# Fitting an antibody to the charged surface of HPr

How does an antibody grip a surface where charged side chains lie right beside greasy ones? Burying a charge costs it its water, so close packing has to come with suitable polar partners. That was the problem posed by this site on the phosphocarrier protein HPr from Clostridiaceae. Every structure and binding verdict here came from computation, with no experiment behind it.

The target: MIRKEFVIRNELGLHSRAAALFVKTTNKFMSDIFIERQDEKVNAKSIMGIMALGISKNSKITIVIDGPDEMEAIKALEKVINEDLLNL

The starting Fv: VH: EVQLVESGGGLVQPGGSLRLSCAASGFTINNDLVHWVRQAPGKGLEWVASIDVYYGTTSYADSVKGRFTISADTSKNTAYLQMNSLRAEDTAVYYCARRRFVTDPGPGVDSNPVYWGQGTLVTVSS VL: DIQMTQSPSSLSASVGDRVTITCRASQSIGYRLAWYQQKPGKAPKLLIYSAAYLISGVPSRFSGSRSGTDFTLTISSLQPEDFATYYCQQENLISYTWTFGQGTKVEIK

The two are predicted to dock like this:
Amino acid sequence: MIRKEFVIRNELGLHSRAAALFVKTTNKFMSDIFIERQDEKVNAKSIMGIMALGISKNSKITIVIDGPDEMEAIKALEKVINEDLLNL
Amino acid sequence: EVQLVESGGGLVQPGGSLRLSCAASGFTINNDLVHWVRQAPGKGLEWVASIDVYYGTTSYADSVKGRFTISADTSKNTAYLQMNSLRAEDTAVYYCARRRFVTDPGPGVDSNPVYWGQGTLVTVSS
Amino acid sequence: DIQMTQSPSSLSASVGDRVTITCRASQSIGYRLAWYQQKPGKAPKLLIYSAAYLISGVPSRFSGSRSGTDFTLTISSLQPEDFATYYCQQENLISYTWTFGQGTKVEIK
């Protein structure tokens, strides 16, 4: 099981088209993926769940991944958060 | 090497209290889950409690809620199970188990997600 | 609450036999199922995690599979050291709680 902290640096945070790209990425994987924020756990494959958290620029979030493709999932999420979201 | 050692088991009367310890070595518990699991003589495994040491959040089986308290002291690298209002049905071997989180997965990282202690016997009888 | 129904409760087998143990979840748990082996007087030993991932050092005669909410542990050719009790275990990722199956005792015939 993977638990890793990220800082969200893109202007939109995890809203609008940024949330859509993030959720599209998480849905590629068989592993369960959750966002932990202030002890709340939200299914990171749910667009409604992600947007309800109100994740803005400079927010710290923790991502938990558990499943057979968790290693591939964390690499893809690192790329999305640190690269792809910044280039929207 | 990773090691968990339970201690504090023994004989106690019904209604009594015991405190179990789970001392960790070879890793720090700061970012782990610690579980307590018990096994009554000749019976199966029963999950008892867990603590997420990073957040300090706890969970309990219905059979022990209100009587047992799980905690951790990161300065001593030790988890605890405070057992109050003990009953005969609490008689069991108590194991602690570490559920690992990985923050930087990579080649050659130990893949064992769970480590167990050897257990400590708790006997509740009059 | 998620219940894990493990079957059979016991079985008798000979060395070399193919052994199959099943676990059914009361609802979808994805791949969040582990298999343990326990010998008398010893702590449980993790064999398989995420339904099918063999732990390093566990013999390849052990395998796990999933079909929906049905999970199977298979021992392709039973060895003398495999006579033990086996447990399935589910982990809830929201509450970090565990649920064990009732166990399957594998005995020598």

Numbering runs sequentially along each chain. Antibody residues carry VH or VL, and bare residue names belong to the target.

In the starting model, CDR-H3 lay along the target's N terminus, with VH V102 hydrogen-bonded to the backbone of M1 and R3. Salt bridges joined VH R99 to D66, VH D52 to R3, and VL R32 to D32. CDR-L3 covered F34 and K41.

## The heavy chain around M1 and R3

VH N31F was classified as strongly affinity-reducing in the prediction. The CDR-H1 asparagine had only grazed R3, and with phenylalanine there, no reliable pose emerged. So slight a contact did not explain the loss, and the starting design remained the running best.

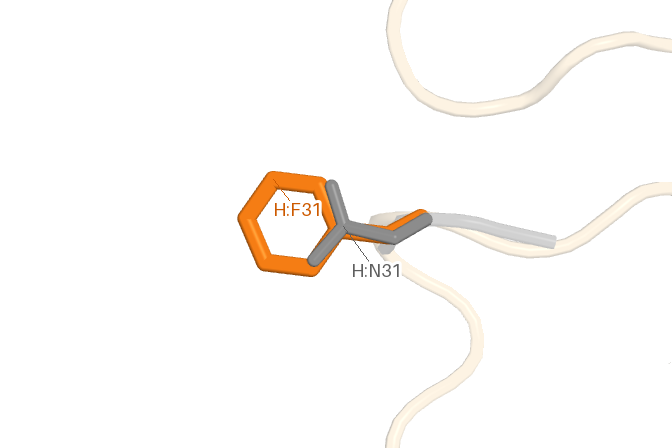
VH N31F laid onto the earlier pose, old side chain gray and new orange, with no target residue (blue in the close-ups) near enough to draw. In every panel, a dashed line is a polar contact in that particular model; the text goes by what most predictions agree on, which may be fewer bonds.

With VH F101I, engagement was predicted to be enhanced. Like the phenylalanine, isoleucine packed against M1 and R3 from CDR-H3. Elsewhere, VL Y96 gained a hydrogen bond to R3 and VH D52 moved clear of the like-charged E36, while the VH Y55 bond to E36 and the VH D104 salt bridge to K4 were lost. Perhaps the smaller, branched side chain let its neighbors settle better. This became the running best.

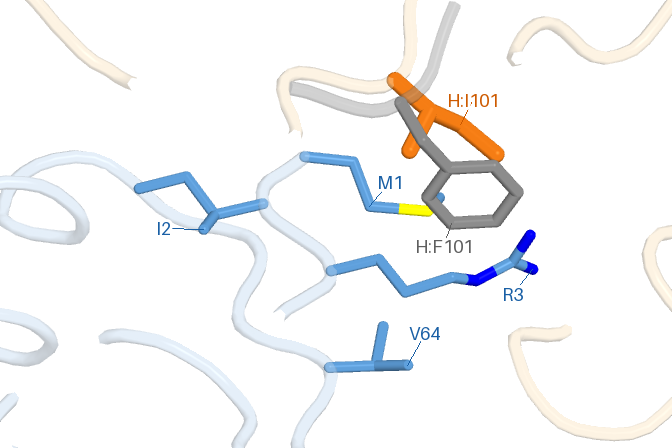
VH F101I with M1, I2, R3 and V64.

## CDR-H3 and the helix carrying E70

VH N112H brought no predicted change in binding. Neither asparagine nor histidine kept a steady contact with the target, and the substitution was set aside.

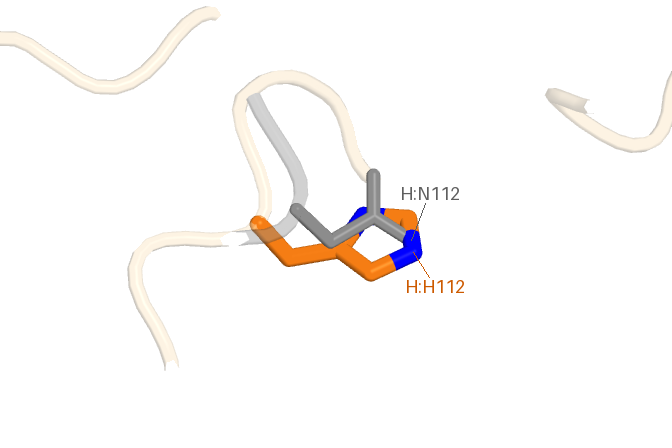
VH N112H, with no target residue close enough to draw.

The VH G106T+S111T+P113A variant engaged the target more strongly than the running best did, according to the model. VH S111 had held no steady contact, but threonine there made a backbone hydrogen bond with M1, and both hydrogen-bonded to and packed against E70. VH 106 still only brushed M71, and VH 113 stayed out of contact. VH L33 now reached M1, and VH Y55 regained its bond to E36, though VH D52 again approached that carboxylate.

Replacing a glycine and a proline changes the shapes a backbone can adopt, so the loop may have reseated itself. No single substitution could take the credit, and all three were carried forward.

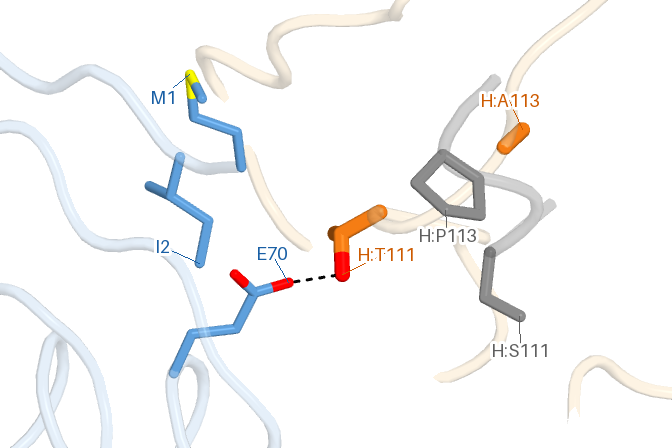
VH S111T and VH P113A with M1, I2 and E70, the old binder laid onto the new pose.

Applied to the running best, VH R100S was predicted to disfavor binding severely. The arginine had made only a glancing contact with M1, yet the serine variant found no dependable pose. It may have been supporting the shape of CDR-H3, but its target contacts gave no explanation.

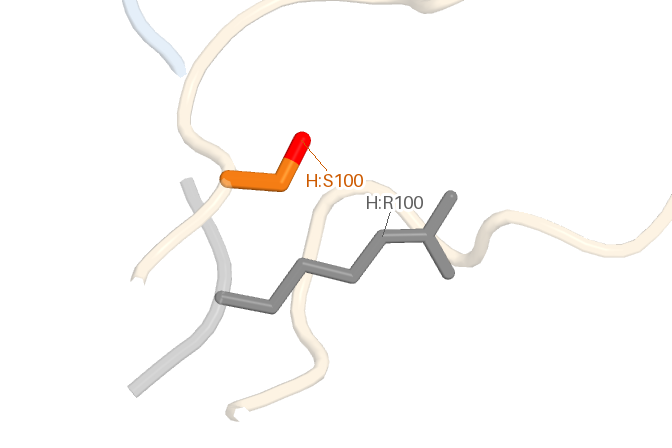
VH R100S, with no target residue within drawing range.

The VH P105T+T111S+N112S variant was expected to lose affinity. Threonine at VH 105 kept the proline's packing on I2 and M71 and added I74. Serine at VH 111 kept the hydrogen bonds but stopped packing on E70, while VH 112 lost its faint touch on D66 and E70. VL Y96 also lost a hydrogen bond to K41. Losing the proline's rigidity might have mattered, but the causes could not be separated, and the running best stood.

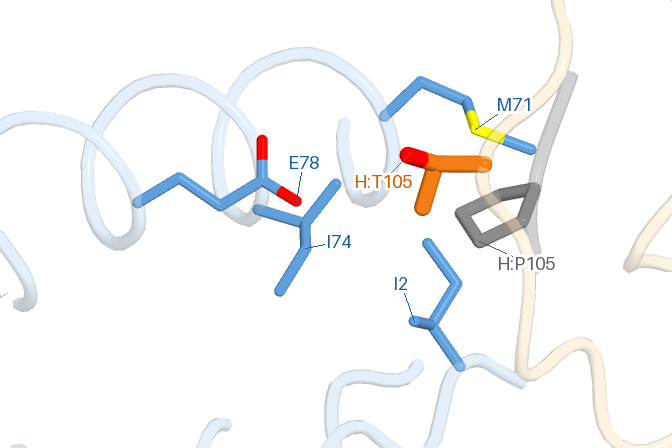
VH P105T with I2, M71, I74 and E78.

## The F34 patch and the G67 loop

VL I94V was classed as affinity-neutral in the model. Valine, one carbon shorter, packed on F34 and K41 from CDR-L3 just as isoleucine had, although VH Y55 stopped packing on E36. The patch seemed content with either branched side chain, and isoleucine stayed.

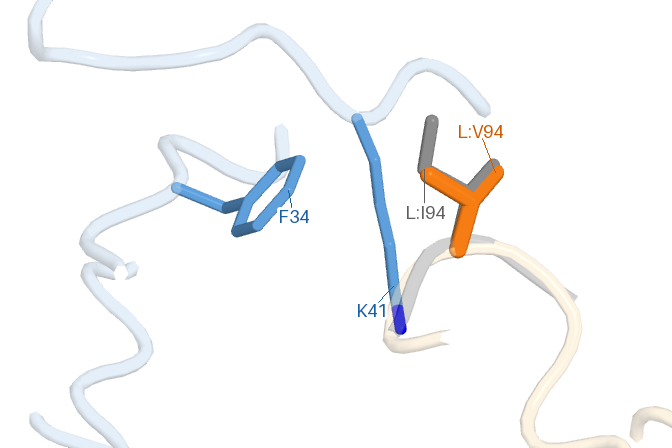
VL I94V with F34 and K41.

When the running best took on VH N112H, its predicted engagement was enhanced. The asparagine had been skimming D66 and E70, whereas histidine hydrogen-bonded to the G67 backbone and packed on G67 and E70. Why had the same substitution done nothing before? The intervening changes in CDR-H3 had probably brought this position within reach, where a polar ring could offer both a flat face and a hydrogen bond. The histidine was kept.

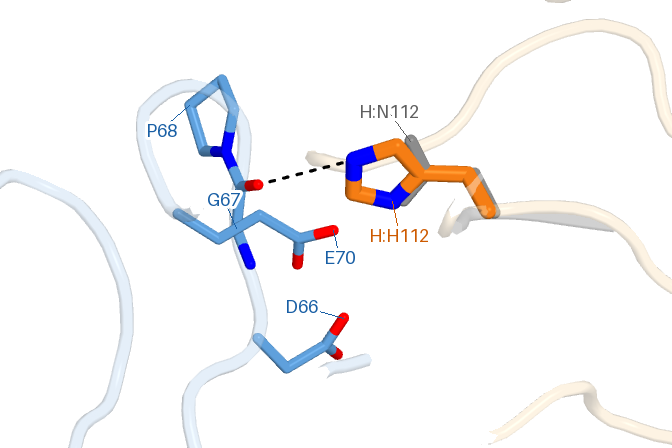
VH N112H with D66, G67, P68 and E70.

## E36, D66 and the light-chain edge

VH Y55K+R99Q+V102I gave a worse predicted binder. In CDR-H2, lysine traded the tyrosine's packing on R3 and hydrogen bond to E36 for a salt bridge with E36. Glutamine at VH 99 lost the D66 salt bridge and scarcely reached M1. Isoleucine at VH 102 kept the backbone bonds, which need no particular side chain. The new salt bridge apparently did not repay the losses, and the set was dropped.

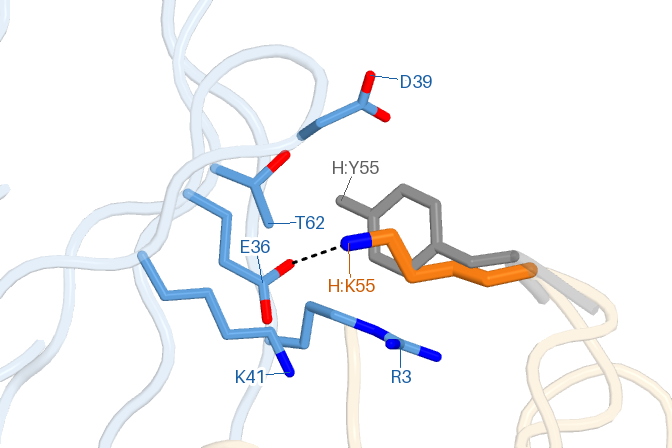
VH Y55K with R3, E36, D39, K41 and T62.

The variant carrying VH T106P + VL Y53S + VL I94L engaged the target less strongly than the running best in the calculation. Proline, like threonine, only grazed M71. Serine in CDR-L2 gave up most of the tyrosine's contact with P68. Leucine still packed on F34 and K41 but lacked the backbone hydrogen bond to K41, and VH D104 came near the like-charged E78. Any of these could have contributed, and none of the substitutions was retained.

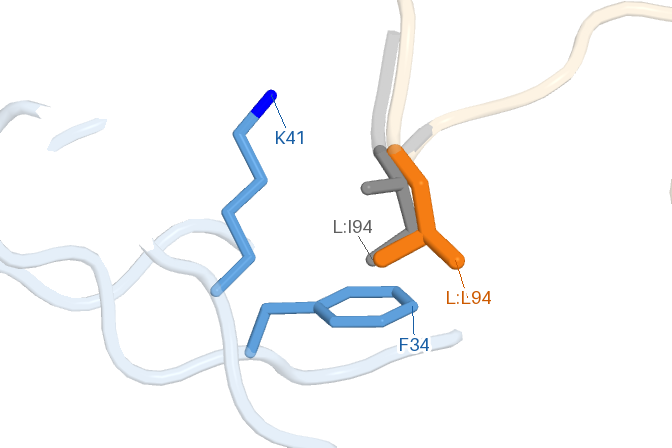
VL I94L with F34 and K41.

On the running best, VL Y53L was computed to be binding-neutral. Leucine packed on P68 as tyrosine had, suggesting that nonpolar bulk was enough there. VH P105 gained contact with I74, while VH H112 lost its hold on G67. The tyrosine stayed.

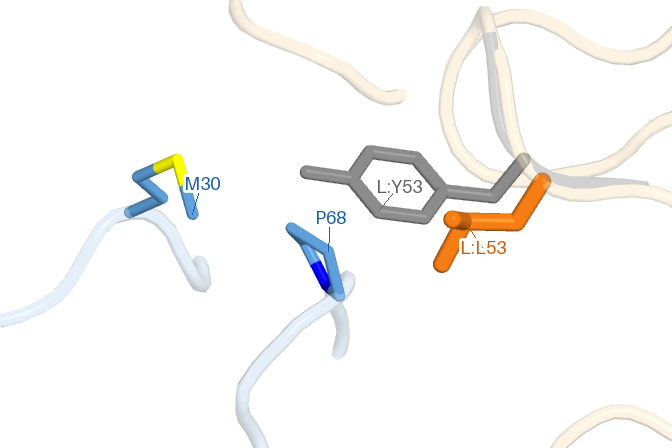
VL Y53L with M30 and P68.

## CDR-H3 between M1, D66 and E70

The VH T106V+T111S+H112F variant was predicted to lose affinity. Valine still only brushed M71, and serine again gave up packing on E70. Phenylalanine covered G67, P68 and E70 but could not make the histidine's hydrogen bond. Even with VH D104 bridging to K4 and VH P107 packing on M71, the design was not kept. A purely nonpolar ring may suit this polar spot poorly, though it was never tried alone.

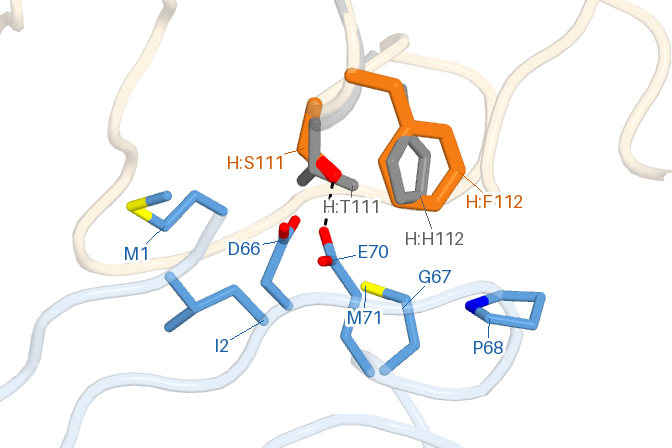
VH H112F and VH T111S with M1, I2, D66, G67, P68, E70 and M71.

For VH R99Y, the predicted classification was sharply affinity-reducing. Arginine had packed on M1 and paired with D66, and the tyrosine variant yielded no trustworthy pose. A rigid, neutral ring presumably could not replace a flexible, charged side chain. Arginine stayed.

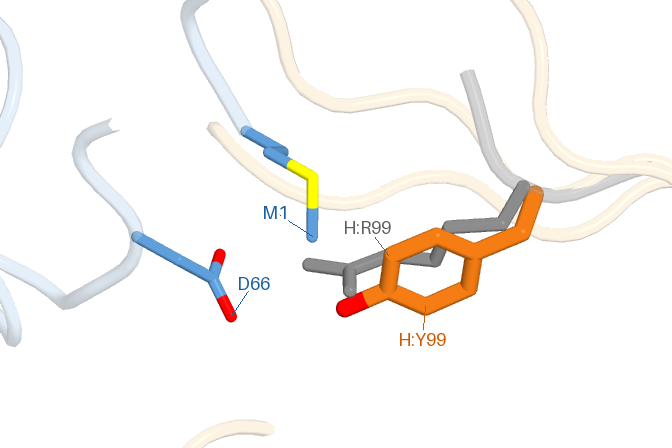
VH R99Y laid onto the earlier pose, with M1 and D66.

With VH R99S, engagement was expected to be badly impaired. Serine made no steady target contact, VH L33 left M1, and VL Y96 lost its bond to E36. Since a small replacement fared as poorly as a large one, the arginine's charge and reach seemed to be what counted, and it was retained.

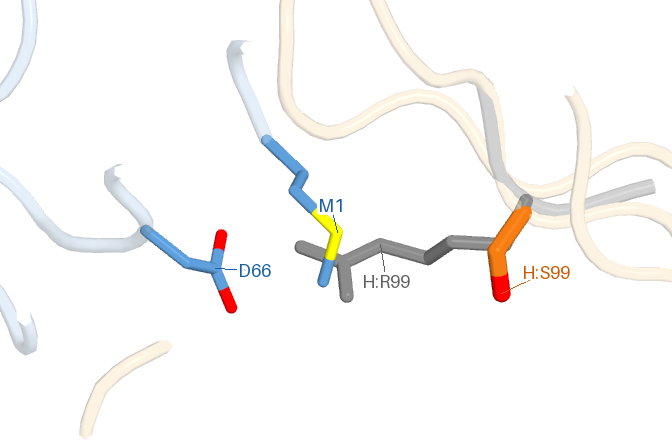
VH R99S with M1 and D66.

VH T111S produced no change in predicted binding. Serine kept the hydrogen bonds to M1 and E70 and lost only the packing on E70. Threonine's methyl group thus looked dispensable, making this substitution an unlikely sole cause of the losses in the combinations that included it. The running best was unchanged.

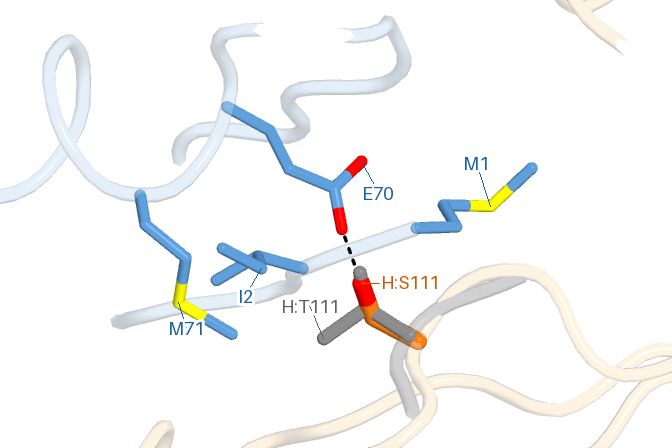
VH T111S with M1, I2, E70 and M71.

## The whole interface

The best design overall carried VH F101I+G106T+S111T+N112H+P113A, all in CDR-H3. Its modelled interface was confident, and it was predicted to bind far better than the start.

Its sequence: VH: EVQLVESGGGLVQPGGSLRLSCAASGFTINNDLVHWVRQAPGKGLEWVASIDVYYGTTSYADSVKGRFTISADTSKNTAYLQMNSLRAEDTAVYYCARRRIVTDPTPGVDTHAVYWGQGTLVTVSS VL: DIQMTQSPSSLSASVGDRVTITCRASQSIGYRLAWYQQKPGKAPKLLIYSAAYLISGVPSRFSGSRSGTDFTLTISSLQPEDFATYYCQQENLISYTWTFGQGTKVEIK

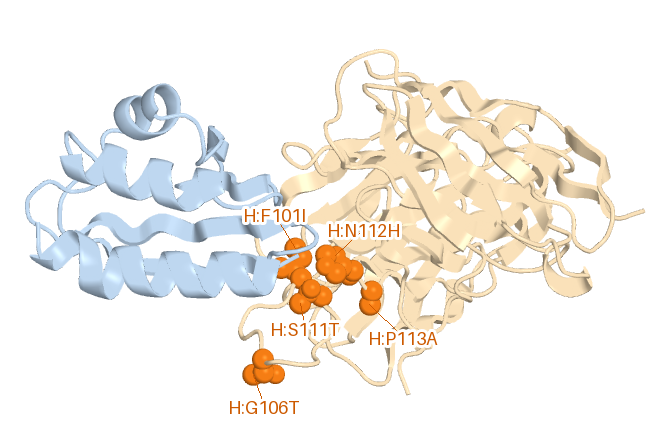
The final complex, target pale blue and binder pale orange, with side chains that differ from the start as orange spheres.

So what did this target want? The predictions favored a CDR-H3 that paired with the backbone of M1 and R3 through VH 102 and VH 111, with arginine at VH 99 to pack on M1 and meet D66. They preferred isoleucine to phenylalanine at VH 101, accepted threonine or serine at VH 111 facing E70, and favored histidine at VH 112 once the loop could reach G67. On the light chain, tyrosine or leucine at VL 53 suited P68, and isoleucine or valine at VL 94 suited F34 and K41.

Above all, the predictions argued against replacing VH R99. They also warned against VH R100S and VH N31F, even though the original residues hardly touched the target.